# Side-chain swaps in an antibody Fv against a streptococcal SnoaL-like protein

The target is a SnoaL-like domain-containing protein from Streptococcus.

Target sequence: MTILEHYFYLSDLAVTDKRSLQKLCCLFKDDAIIEANDGHRYSGRREIDSFFTEFFSRNAETRHLYDIRELSDTVQQANWGVVCRRKNGAYIALTGTDIAEVEDGKISHLTITSNN

Starting Fv, numbered sequentially along each chain (H: heavy, L: light; unprefixed residues are the target's): VH: QVQLQESGPGLVKPSETLSLTCTVSGGSLSIHSVSWVRQPPGKGLEWIGYIRVSGSKYYNPSLKSRLTISVDMSKSQFSLTLSSATAADTAVYYCARVDLRRQILAFAYWGQGTLVTVSS VL: DIVMTQSPLSLPVTPGEPASISCRSSQSLQGSEDIYMLAWYLQKPGQSPQLLIYLGSNRLSGVPDRFSGSGSGTDFTLKISRVEAEDVGVYYCMQLLKRPYTFGQGTRLEIK

Every structure and effect described here comes from computational prediction, with no binding measured.

## Step 1: H:Leu100 to Asp, L:Arg99 to Ser

With aspartate in place of H:Leu100 (CDR-H3) and serine in place of L:Arg99 (CDR-L3), predicted affinity decreases. Aspartate still lies against Ile99 and Thr111, but brings charge to a partly nonpolar patch. Serine gives up arginine's salt bridges to Asp73 and Glu103. Either swap could be responsible, and the starting design remains the reference.

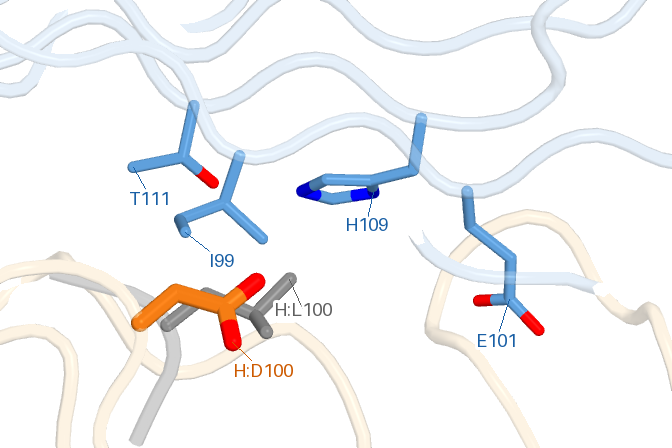
Aspartate in place of H:Leu100 near Ile99, Glu101 and Thr111, with the old side chain gray, the new one orange and target residues blue. Throughout, dashed lines are the polar contacts of just the one model drawn; the text goes by what most predictions agree on, which may be fewer bonds.

## Step 2: H:Arg101 to Leu

Leucine in place of H:Arg101, in CDR-H3, leaves predicted affinity about level and is not adopted. Arginine hydrogen-bonds to Thr113 and the backbone of Glu35, Ala36 and Ile112. Leucine instead packs against Thr111, so nonpolar contact may offset the lost bonds.

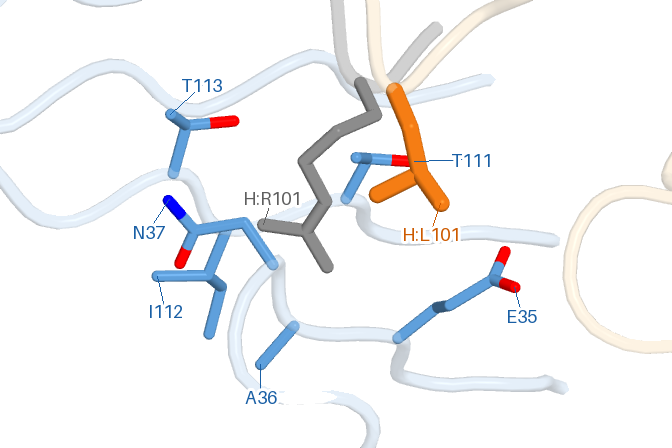
Leucine in place of H:Arg101, with Glu35, Ala36 and Thr111 to Thr113.

## Step 3: H:Ser54 to Lys, H:Arg101 to Gly

Lysine in place of H:Ser54 (CDR-H2), together with glycine in place of H:Arg101, gives a poorer predicted binder. Lysine rests against Asp31 as serine does, without forming a salt bridge. Glycine only grazes Glu35 and Thr111. Losing arginine's bonds with little packing in return is a plausible cost, though the swaps are not separated.

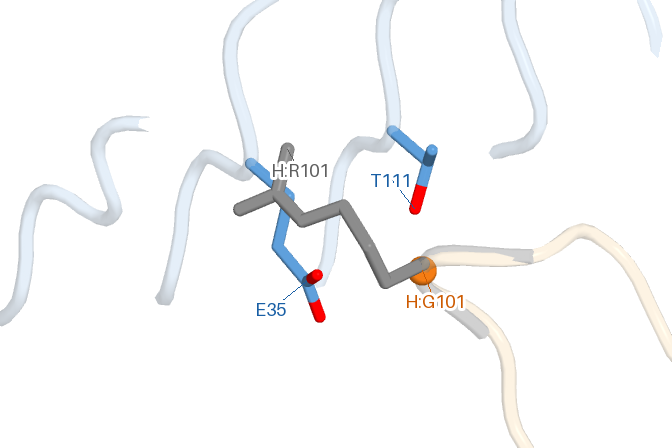
Glycine in place of H:Arg101 near Glu35 and Thr111, with the old binder superimposed on the new pose.

## Step 4: H:Arg101 restored, L:Arg99 to Lys

Lysine in place of L:Arg99, as the only change from the reference, is expected to reduce affinity. The charge is conserved, yet the salt bridges to Asp73 and Glu103 vanish, as does the backbone hydrogen bond between nearby L:Leu97 and Asp73. Arginine's longer reach and broad guanidinium group appear to matter beyond charge alone.

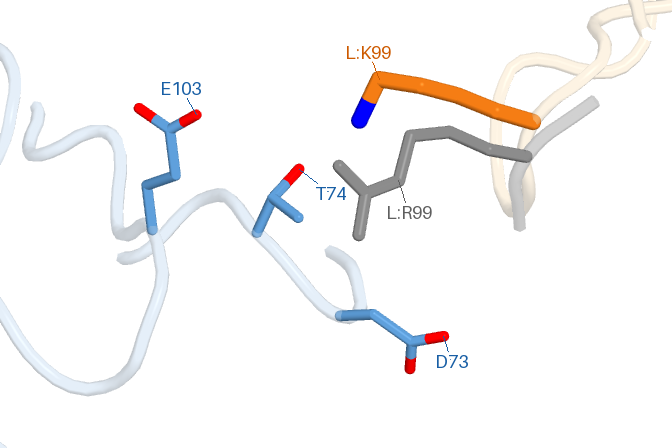
Lysine in place of L:Arg99, with Asp73, Thr74 and Glu103.

## Step 5: H:Leu29 to Ser, H:Leu100 to Tyr

The design with serine in place of H:Leu29 (CDR-H1) and tyrosine in place of H:Leu100 is predicted to bind better. Serine abandons the contact with Gly39, while neighboring H:Ser30 gains a hydrogen bond to Glu35. Tyrosine keeps the packing on Ile99 and Thr111 and hydrogen-bonds to Glu101. A ring tipped with a hydroxyl suits this mixed surface, although the credit cannot be divided. Both swaps enter the reference.

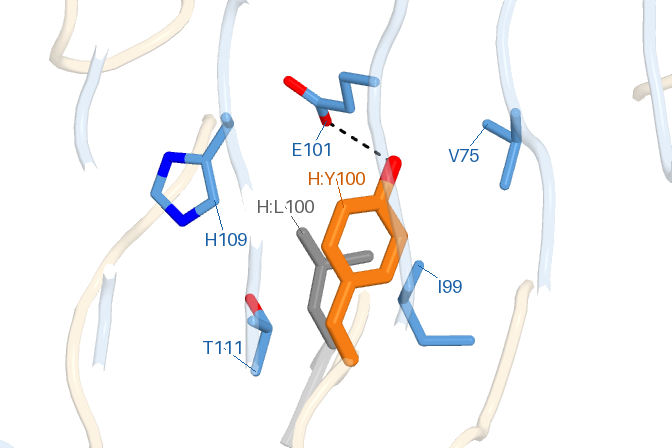
Tyrosine in place of H:Leu100, with Ile99, Glu101, His109 and Thr111.

## Step 6: H:Tyr50 to Leu, L:Arg99 to Ile

Leucine in place of H:Tyr50 (CDR-H2) and isoleucine in place of L:Arg99 together underperform in silico. Neither new residue holds a steady contact. Tyrosine only brushes Thr74 in the reference, whereas arginine forms a salt bridge with Asp73. The arginine is therefore the likelier loss, in keeping with step 4.

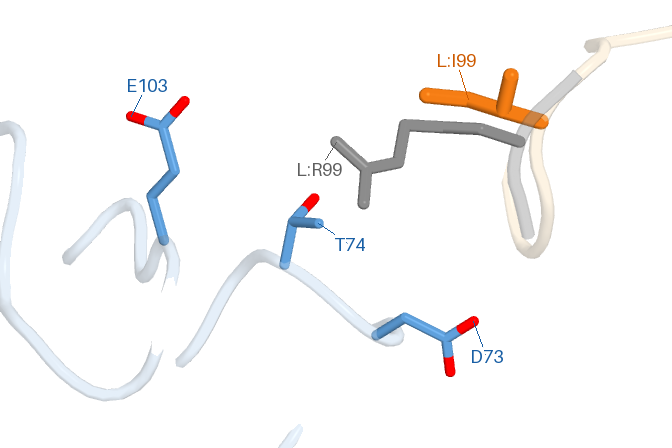
Isoleucine in place of L:Arg99, with Asp73, Thr74 and Glu103.

## Step 7: H:Arg101 to Tyr

Predicted affinity decreases sharply with tyrosine in place of H:Arg101. The ring packs on Thr111 and hydrogen-bonds to Glu35, but the bonds to Ala36, Ile112 and Thr113 go, along with that between H:Gln103 and Gln77. Since leucine is tolerated in step 2, lost bonds alone seem an insufficient explanation; the rigid ring may fit poorly.

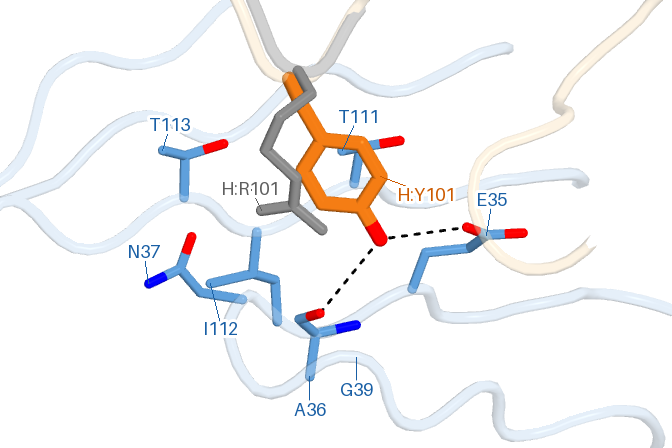
Tyrosine in place of H:Arg101, with Glu35 to Asn37 and Thr111 to Thr113.

## Step 8: H:Leu105 to Lys

Lysine in place of H:Leu105, in CDR-H3, makes a much poorer predicted binder. Leucine packs against Leu71, whereas the lysine variant yields no reliable pose, so its contacts cannot be read. Burying a charge against this hydrophobic residue would probably be costly.

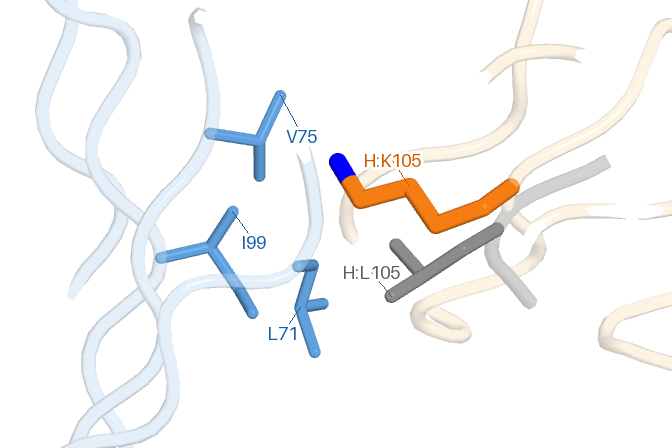
Lysine in place of H:Leu105, with Leu71, Val75 and Ile99.

## Step 9: H:Arg101 to Glu

Glutamate in place of H:Arg101 is predicted to bind worse. It makes only glancing contact with Thr111 and Thr113. A carboxylate cannot donate hydrogen bonds to backbone carbonyls as arginine can, and it presumably lacks leucine's compensating nonpolar surface.

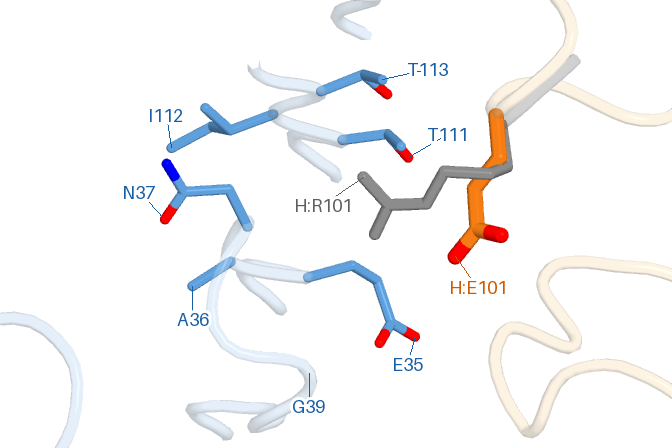
Glutamate in place of H:Arg101, with Glu35 to Asn37 and Thr111 to Thr113.

## Step 10: H:Val53 to Asp

Aspartate in place of H:Val53, in CDR-H2, performs much like the reference in silico and is not retained. It keeps valine's contact with Ile33 and adds a salt bridge to Arg41 and a hydrogen bond to His109. The cost of stripping water from the carboxylate may cancel these gains.

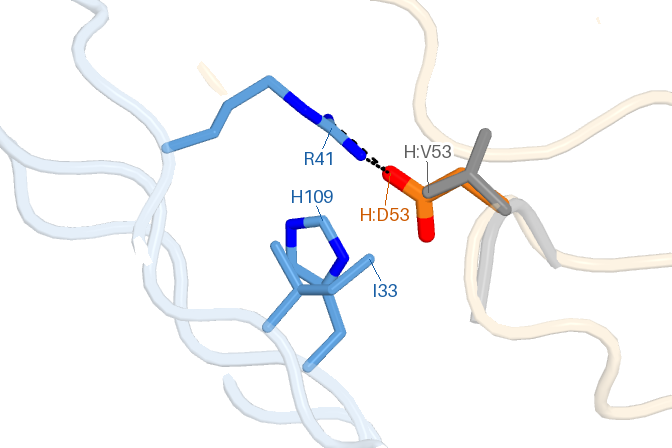
Aspartate in place of H:Val53, with Ile33, Arg41 and His109.

## Step 11: H:Arg52 to Tyr, L:Leu97 to Asp

Tyrosine in place of H:Arg52 (CDR-H2) and aspartate in place of L:Leu97 (CDR-L3) have little net effect on predicted affinity. Tyrosine trades the salt bridges with Glu101 and Glu103 for a hydrogen bond to Glu101. Aspartate preserves the bond to Asp73, which runs between backbones. Those salt bridges look dispensable, unless the swaps offset each other. The reference stands.

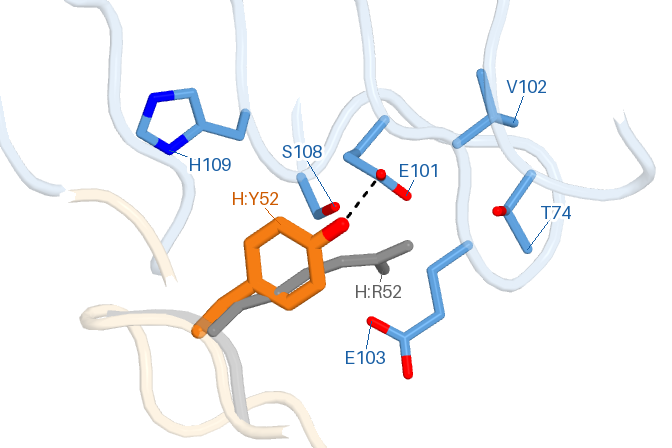
Tyrosine in place of H:Arg52, with Glu101, Glu103 and His109.

## Step 12: H:Leu105 to Val

With valine in place of H:Leu105, predicted affinity increases and the design becomes the reference. Valine still packs on Leu71. Elsewhere H:Gln103 settles against Ile99 and L:Leu97 against Ser72, although the H:Gln103 bond to Gln77 and the L:Arg99 salt bridge to Asp73 are lost. A smaller hydrophobic side chain may let the surrounding loops sit more comfortably.

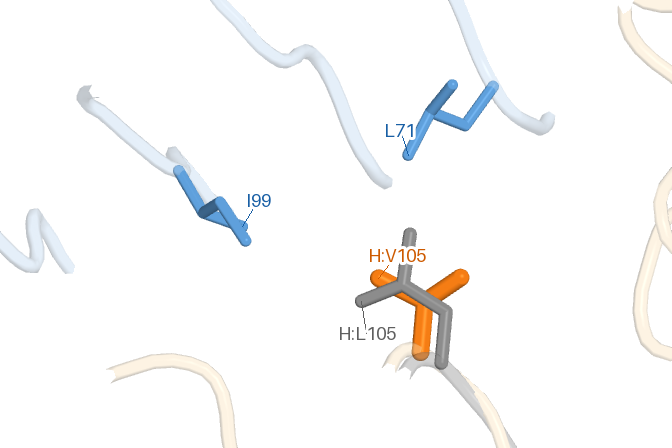
Valine in place of H:Leu105, with Leu71 and Ile99.

## Step 13: L:Lys98 to Glu

Predicted affinity hardly moves with glutamate in place of L:Lys98, in CDR-L3, and the reference is unchanged. Lysine only skims Asp73 and glutamate makes no lasting contact, so this position seems too peripheral for its charge to count.

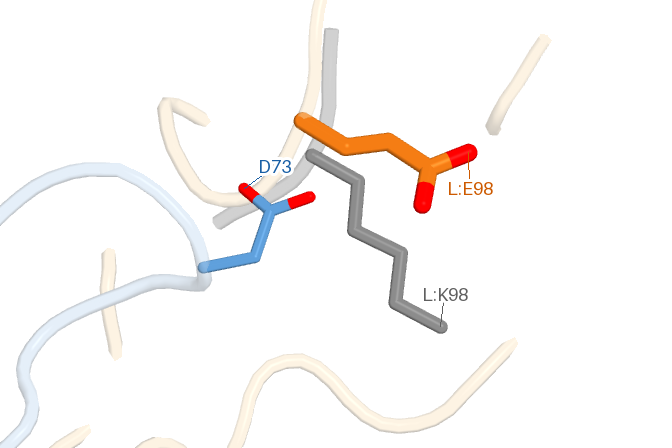
Glutamate in place of L:Lys98, near Asp73.

## Step 14: H:Tyr100 to Leu, H:Val105 to Phe

Combining leucine in place of H:Tyr100 with phenylalanine in place of H:Val105 is expected to reduce affinity. Leucine loses the hydrogen bond to Glu101 and the contact with Thr111. Phenylalanine reaches beyond Leu71 to Val75 and Ile99, while H:Gln103 leaves Thr97. The missing hydroxyl, crowding by the new ring, or both could explain the decline.

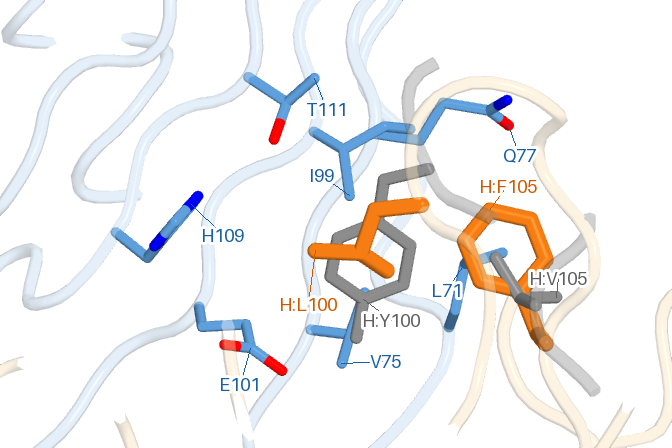
Leucine in place of H:Tyr100 and phenylalanine in place of H:Val105, with Leu71, Val75, Ile99, Glu101 and Thr111.

## Step 15: L:Leu97 to Asn

Asparagine in place of L:Leu97 is predicted to bind about as well as the reference and is not carried forward. Leucine's packing on Ser72 gives way to faint contacts with Leu71, Ser72 and Asp73. As step 11 also suggests, this side chain seems to contribute little.

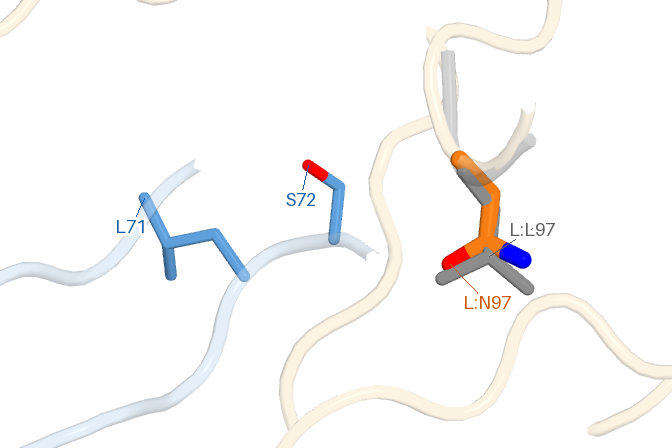
Asparagine in place of L:Leu97, with Leu71 and Ser72.

## Step 16: H:Arg52 to His

Histidine in place of H:Arg52 outperforms the reference in silico and is adopted. It relinquishes the salt bridges to Glu101 and Glu103, packing instead on Ile33 and His109 and hydrogen-bonding to the latter. Meanwhile L:Arg99 pairs with Glu103. The compact polar ring apparently suits a spot that neither arginine nor tyrosine engages in this way.

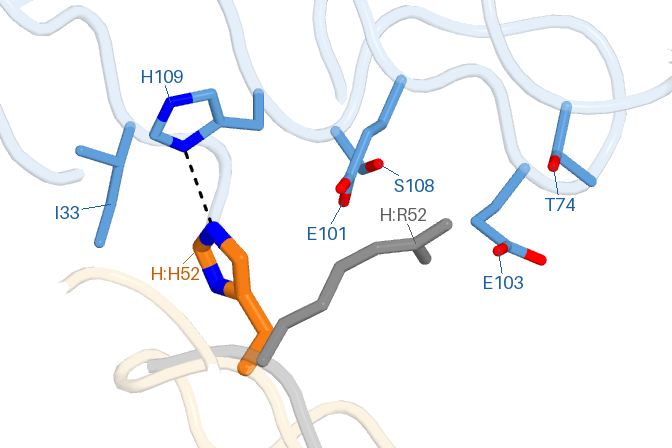
Histidine in place of H:Arg52, with Ile33, Glu101, Glu103 and His109.

## The resulting design

The best design carries H:Ser29, H:His52, H:Tyr100 and H:Val105. It is predicted to bind far better than the starting Fv, with a confidently modelled interface.

Final sequence: VH: QVQLQESGPGLVKPSETLSLTCTVSGGSSSIHSVSWVRQPPGKGLEWIGYIHVSGSKYYNPSLKSRLTISVDMSKSQFSLTLSSATAADTAVYYCARVDYRRQIVAFAYWGQGTLVTVSS VL: DIVMTQSPLSLPVTPGEPASISCRSSQSLQGSEDIYMLAWYLQKPGQSPQLLIYLGSNRLSGVPDRFSGSGSGTDFTLKISRVEAEDVGVYYCMQLLKRPYTFGQGTRLEIK

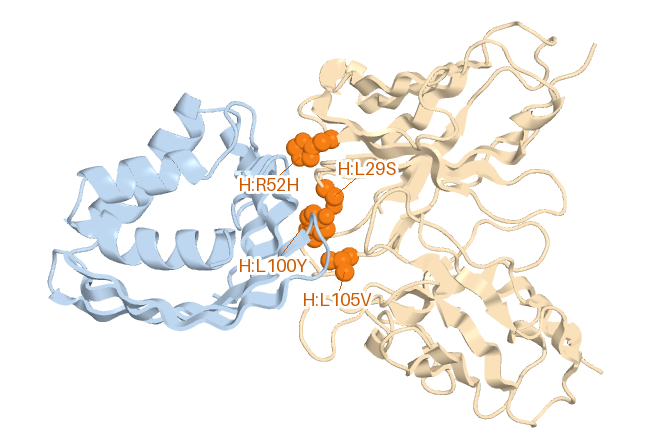
The final complex, with the target pale blue, the binder pale orange and side chains that differ from the start as orange spheres.

## What the target asks of a binder

The predictions favor covering the target's strands with side chains that both pack and hydrogen-bond. H:Tyr100 does so across Ile99, Glu101, His109 and Thr111, though it is never tested alone, and H:His52 does so at Ile33 and His109. Arginine at H:101 engages Thr113 and the backbone of Ala36 and Ile112. Leucine can substitute there in the starting design, but tyrosine, glutamate and probably glycine are disfavored.

Against Leu71, which L:Ile35 and L:Met37 also contact, the predictions favor a small hydrophobic residue at H:105; lysine is best avoided, and phenylalanine is doubtful. Near Asp73 and Glu103 they favor arginine at L:99, where even lysine falls short. H:53, L:97 and L:98 tolerate the polar swaps tried, and an added salt bridge does not by itself raise predicted affinity.